Substitutions in a nanobody directed at a Paenibacillus NIPSNAP protein

The starting design is a 114-residue nanobody (VHH) that sits against a helical surface of its target, a NIPSNAP protein from Paenibacillus. Nothing here is measured: all structures and effects on binding are computed.

Target sequence: MGIVFAEYRIDAASRTDYLTWAAVLKQEHARLEVYEGTEQPNLFVEIWSGLSDEEYAALKTARIGGGGGEASDGPADGRLDGWRTMERWVVGGRGKIHMWQFKPIEAEKA

Starting design: QVQLVESGGGLVQVGGSLRLSCVVSGSVENLNLLGWYRQAPGKRREMVADIYKGGDTFYAGSVKGRFTISRDNAKKTSYLQMNNVKPEDTGVYYCRLVSSGNYWGQGTQVTVSS

Here is the predicted structure of the unmutated complex.
Amino acid sequence: MGIVFAEYRIDAASRTDYLTWAAVLKQEHARLEVYEGTEQPNLFVEIWSGLSDEEYAALKTARIGGGGGEASDGPADGRLDGWRTMERWVVGGRGKIHMWQFKPIEAEKA
Amino acid sequence: QVQLVESGGGLVQVGGSLRLSCVVSGSVENLNLLGWYRQAPGKRREMVADIYKGGDTFYAGSVKGRFTISRDNAKKTSYLQMNNVKPEDTGVYYCRLVSSGNYWGQGTQVTVSS
């Protein structure tokens, strides 16, 4: 199983509100971990473990897809109405939320 | 020992208004997030409104434009002003505090009748 990586910078004035949001999100999503750059304050990374392709597609649409979408279902049964909350706090807005899926590296077969 | 006490629930006519209050008592370092949730019979508890320490507010789509959350930090109180209520707003309303921990009130019943 792979991971989904999401990266963004949070405006310094919004740091406390973001950390509160992230704490709630982690409580609602067991497959989520969130990290902050040790040398880059307010640069955050979400690591989602074990998402299916369908779950990743849904998450990506909700977080960085078209603006007319409904609140995302998310990868778990957590709160969905808060996904768009944090984009107000992202430096550069939703367009600066960078998200990709990664798979484990494996030896190539002949 | 942190306690959240809701008040203001009751019977309200369709199209009417109701104001819920939640008072936070006890020692708590921060009022980082104050929120209101609701649960109708047979349904999940759902978010209604959140107000963050920085003042930003967020609403469920079903209540946006009709409900307003506010806070009075001096009184350690959050308010939910419910206007133009609909039968779908019937349920038990719970206040929530996020601080160093998660805290919930006991719930207050809101019943919308015609």

Numbering is sequential along each chain and follows no antibody scheme. In the binder's CDR2, Tyr52 and Phe58 both rest against target Thr85 and Trp89, while Asp56 forms a salt bridge with target Arg88. CDR1 touches target Thr20, and CDR3 reaches target Thr20, Val24 and Gln27.

Trial 1. F58T replaces the binder ring that lies against target Thr85, Arg88 and Trp89. Predicted binding strength for this variant is far lower than for the starting design, which remains the running best. No reliable placement emerges. One possible reason is that threonine brings a polar hydroxyl to a site better suited to nonpolar packing.

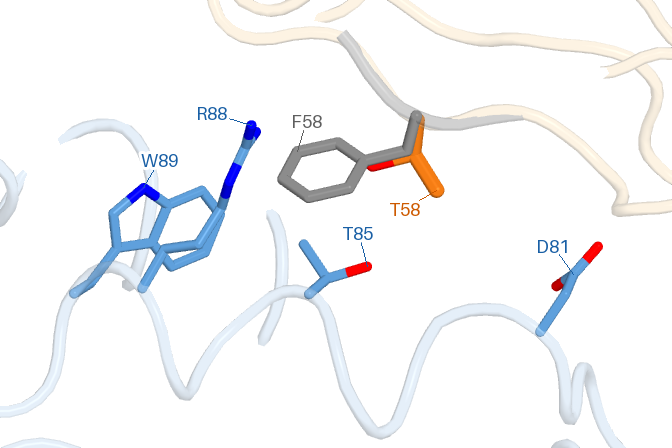
F58T overlaid on the earlier pose, with the old side chain gray, the new one orange, and target Asp81, Thr85, Arg88 and Trp89 blue. These views use one predicted model apiece and draw its polar contacts as dashes; a bond that most other predictions lack is treated as absent in the text.

Trial 2. F58V exchanges the same ring for a small, branched hydrocarbon. Following this substitution, the target is predicted to be bound better than by the running best, and Val58 is carried forward. The binder shifts, setting Val58 against target Leu80, Gly82 and Thr85. Binder Asp56 now touches target Thr85, the backbone hydrogen bond of binder Thr57 moves there from target Arg88, and binder Arg96 gains a hydrogen bond to target Gln27. A compact nonpolar group probably lets CDR2 settle more closely against the helix.

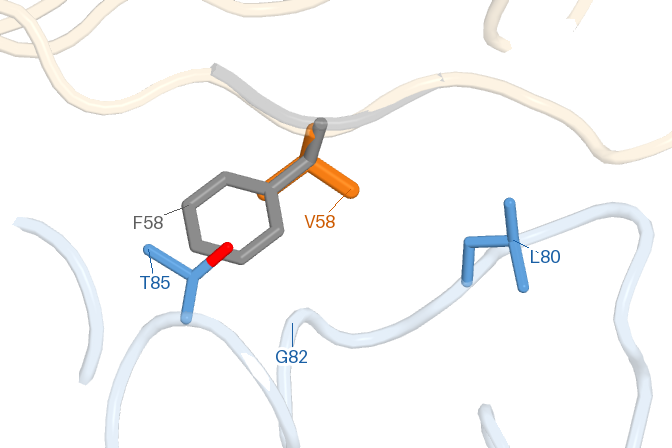
F58V beside target Leu80, Gly82 and Thr85, with the old binder overlaid on the new pose.

Trial 3. K53R alters a CDR2 residue that makes a backbone hydrogen bond to target Asp17. With K53R, the binder is expected to bind about as tightly, and the running best is unchanged. The bond persists, as might be expected of a backbone contact, and binder Asp56 gains packing against target Trp89.

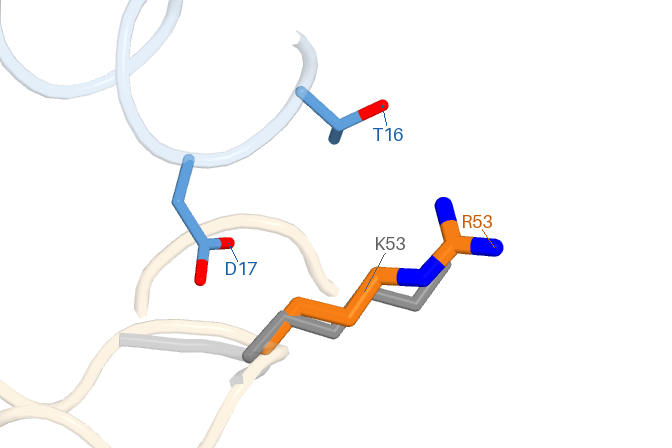
K53R beside target Thr16 and Asp17.

Trial 4. V58F restores the ring where valine meets target Leu80, Gly82 and Thr85, and N102T changes a CDR3 residue that grazes target Gln27. After both, the binder is predicted to hold the target far more loosely than the running best does. Its position is uncertain. The ring may undo the closer fit, but the two effects cannot be separated.

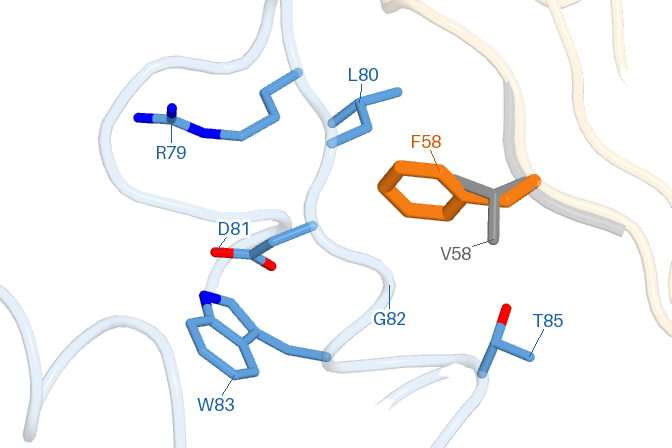
V58F overlaid on the earlier pose, near target Leu80, Asp81, Gly82 and Thr85.

Trial 5. L33E puts a charge where CDR1 leans on target Thr20, and N102L replaces the amide near target Gln27. With these in place, the modelled binder appears to underperform the running best by a wide margin. It finds no well-defined pose. Burying a carboxylate in place of leucine could be costly, although binder Leu102 may also contribute.

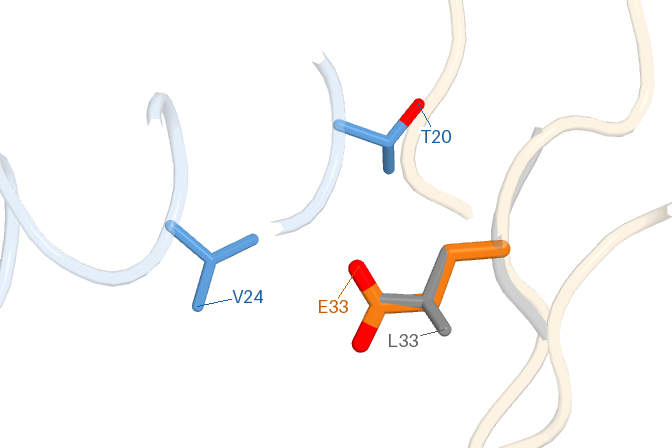
L33E overlaid on the earlier pose, near target Thr20 and Val24.

Trial 6. V58A shortens the side chain facing target Leu80, Gly82 and Thr85, while N102D adds an acid near target Gln27. Computed binding strength is far lower than for the running best. No contacts can be assigned with confidence. Alanine may leave a gap, or the aspartate may be repelled by target Glu28.

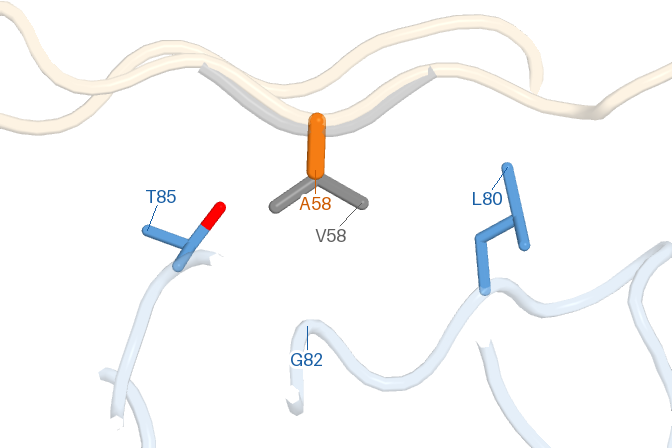
V58A overlaid on the earlier pose, near target Leu80, Gly82 and Thr85.

Trial 7. D56F is paired with N102L, next to target Gln27. Binder Asp56 has a salt bridge to target Arg88, a hydrogen bond to Trp89 and contact with Thr85, and lies near the target's like-charged Asp17. Following these substitutions, the target is expected to be bound far worse than by the running best. The complex has no dependable geometry. Loss of the aspartate's polar bonds is a plausible cause, though not an isolated one.

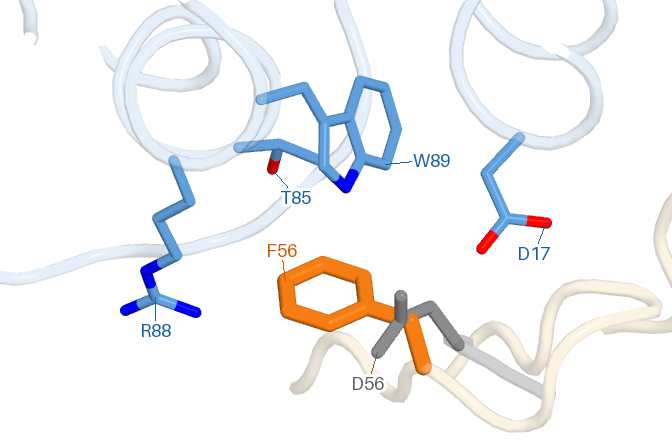
D56F beside target Asp17, Thr85, Arg88 and Trp89.

Trial 8. L33F enlarges a side chain touching target Thr20, and Y52G removes the ring spanning target Asp17, Thr20, Trp21 and Trp89. With both, the binder is expected to bind far less tightly. It cannot be placed reliably. Glycine probably empties a central contact and loosens CDR2, while binder Phe33 could add crowding.

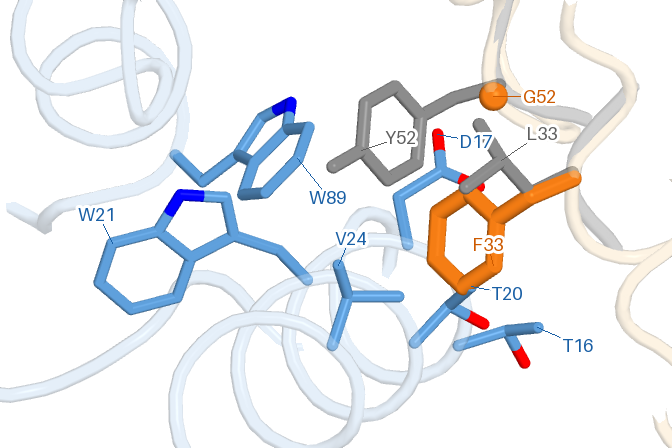
L33F and Y52G overlaid on the earlier pose, near target Asp17, Thr20, Trp21 and Trp89.

Trial 9. K53Q neutralizes the residue with a backbone bond to target Asp17, and V58N places an amide against target Leu80, Gly82 and Thr85. After these changes, the binder's predicted hold is far looser than that of the running best. Binder Gln53 only brushes target Thr16 and Asp17, while binder Asn58 and Asn32 form hydrogen bonds to target Thr85 and Thr20, respectively. Binder Asp56 is no longer close to target Asp17. These gains apparently fail to offset the lost packing and backbone bond.

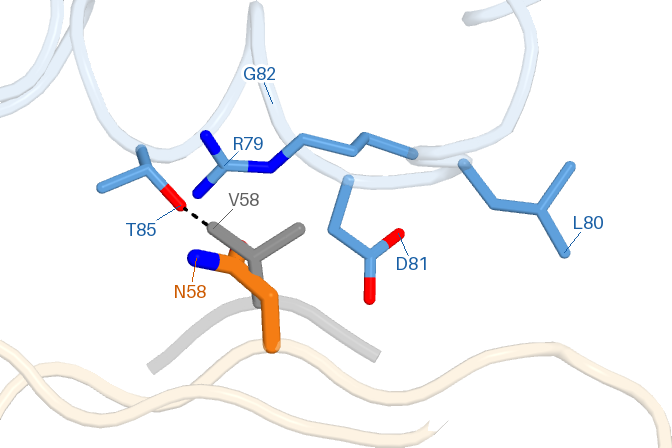
V58N beside target Arg79, Leu80, Asp81, Gly82 and Thr85.

Trial 10. N30E changes a CDR1 residue with no consistent target contact, and K53R again alters the residue bonded to target Asp17. With the pair in place, the binder is predicted to outbind the running best, and both are carried forward. Binder Arg53 keeps the backbone bond and adds packing and a hydrogen bond to target Thr16. Because K53R alone makes little difference, binder Glu30 seems to matter, alone or with the arginine. It still lacks a stable contact, so its role is unexplained.

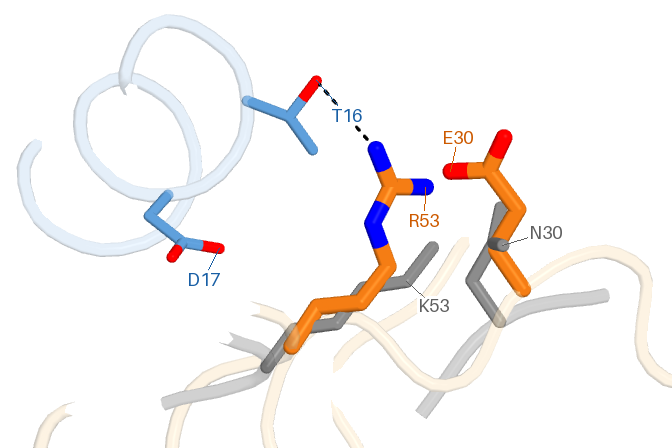
K53R and N30E, with target Thr16 and Asp17.

Trial 11. G54N and Y59H change CDR2 residues that make backbone hydrogen bonds to target Asp17 and Asp81, respectively. Modelled binding strength is far lower than for the running best. Binder Asn54 touches and hydrogen-bonds to target Asp17, which is no longer near binder Asp56, but binder His59 scarcely reaches target Asp81. The loop may need glycine's flexibility, the bond at position 59, or both.

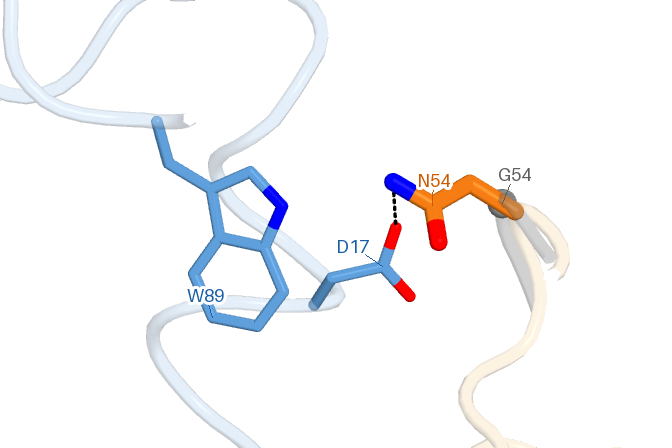
G54N beside target Asp17 and Trp89.

Trial 12. R53Q replaces the arginine engaging target Thr16 and Asp17, and S99T alters a CDR3 residue without a lasting contact. Following both, the target is predicted to be bound worse than by the running best. Binder Gln53 retains the backbone bond but loses target Thr16, and binder Thr99 gains no contact. The shorter, neutral glutamine is the likelier cause, though neither substitution is tested alone.

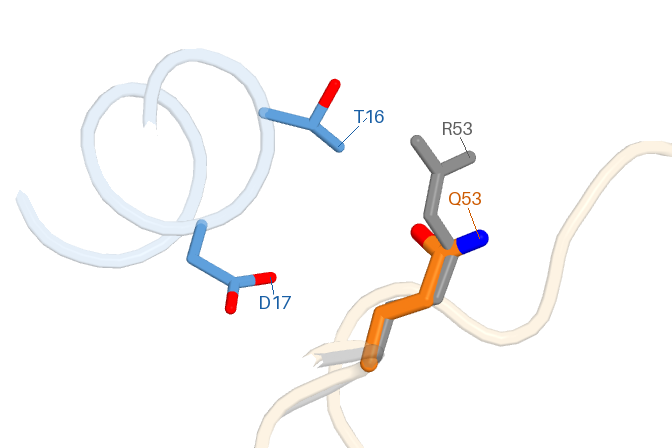
R53Q beside target Thr16 and Asp17.

Trial 13. R53Q, at target Thr16 and Asp17, is combined with V58F, where valine now lies against target Asp81, Gly82 and Thr85. With these, the binder is expected to bind far less tightly. Binder Phe58 keeps the same partners, but Gln53 makes only glancing contact and Asp56 stops packing against target Thr85. The ring may prop CDR2 away from the surface, compounding the loss of arginine.

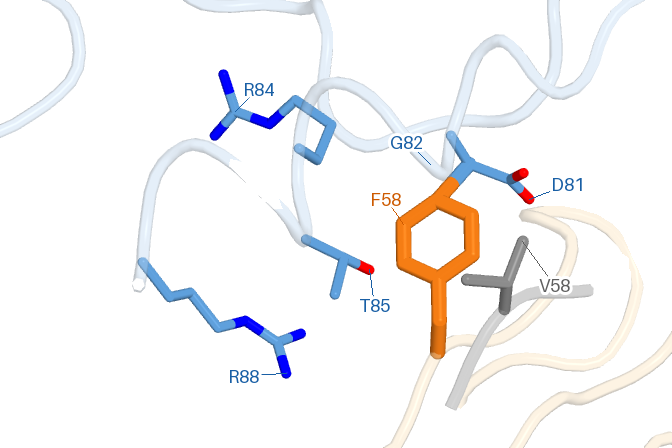
V58F beside target Asp81, Gly82, Arg84, Thr85 and Arg88.

Trial 14. N102T alone replaces the asparagine that skims target Gln27. After N102T, the binder is predicted to hold the target more loosely than the running best does. Threonine touches just as lightly, but binder Arg96 loses its hydrogen bond to target Gln27. The asparagine may therefore help indirectly, by supporting the arrangement of CDR3.

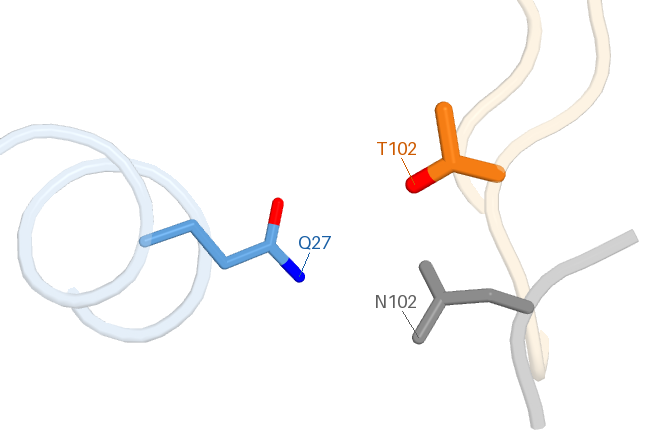
N102T beside target Gln27.

Trial 15. D56P removes the carboxylate that lies near target Asp17 and engages target Thr85, Arg88 and Trp89. With D56P in place, the modelled binder appears to underperform the running best. Proline rests only on target Trp89. Binder Arg53 also loses its backbone bond to target Asp17, and binder Val58 parts from target Gly82. Lost polar bonds and an altered loop probably outweigh any relief from charge repulsion.

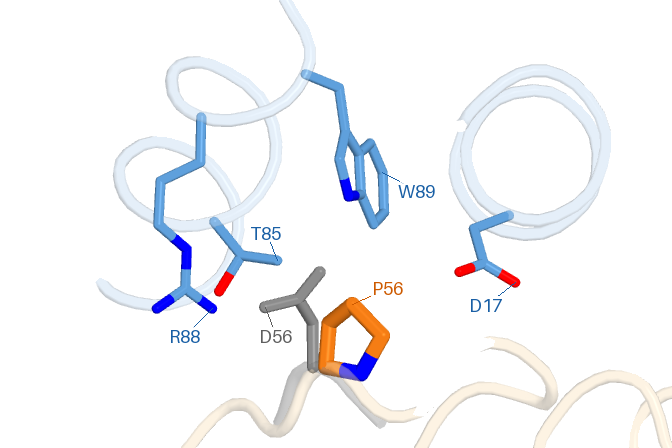
D56P beside target Asp17, Thr85, Arg88 and Trp89.

Trial 16. V58P substitutes the valine seated on target Asp81, Gly82 and Thr85. Predicted binding strength is far lower than for the running best. Proline keeps only target Thr85, and binder Arg53 and Thr57 lose their backbone bonds to the target, although binder Arg96 gains a salt bridge with target Glu28. Proline's constrained backbone likely distorts CDR2.

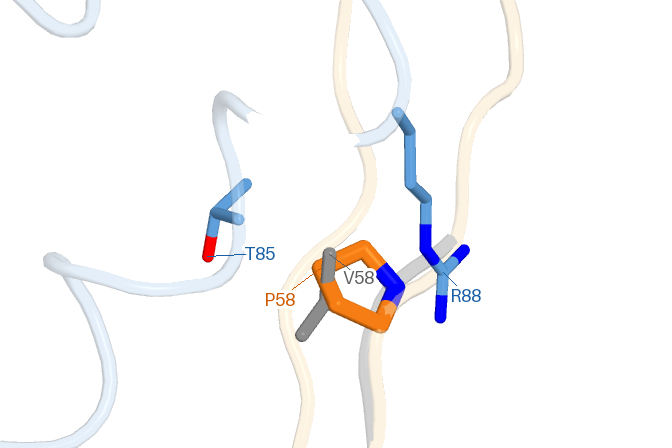
V58P beside target Thr85 and Arg88, with the old binder overlaid on the new pose.

The best design overall comes from trial 10 and carries N30E, K53R and F58V. It is predicted to bind far better than the starting design, with moderate confidence in the modelled interface.

Final design: QVQLVESGGGLVQVGGSLRLSCVVSGSVEELNLLGWYRQAPGKRREMVADIYRGGDTVYAGSVKGRFTISRDNAKKTSYLQMNNVKPEDTGVYYCRLVSSGNYWGQGTQVTVSS

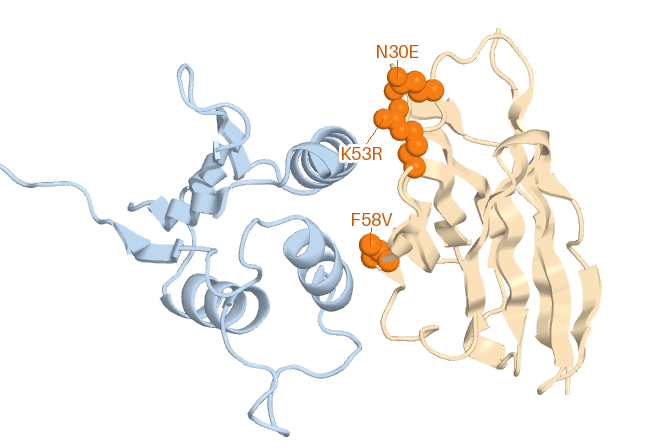
The final complex, with the target pale blue, the binder pale orange and the side chains that differ from the start as orange spheres.

The predictions favor an interface carried by the binder's CDR2. Position 58 is the best defined: it calls for a compact nonpolar side chain, valine, against target Asp81, Gly82 and Thr85. Phenylalanine, threonine and proline each do worse there, as do paired substitutions that include alanine or asparagine. Binder position 56 favors aspartate for target Arg88 and Trp89, despite the nearby target Asp17. Position 53 favors arginine reaching target Thr16, a benefit seen together with binder Glu30.

On the weaker evidence of paired substitutions, the predictions also favor keeping the binder's aromatic Tyr52 and Tyr59, its flexible Gly54, and its hydrophobic Leu33 against target Thr20. In CDR3 they favor Asn102, with Arg96 bonded to target Gln27. They weigh against proline at binder positions 56 and 58, and against trading CDR2's close packing and backbone hydrogen bonds for new side-chain polar contacts.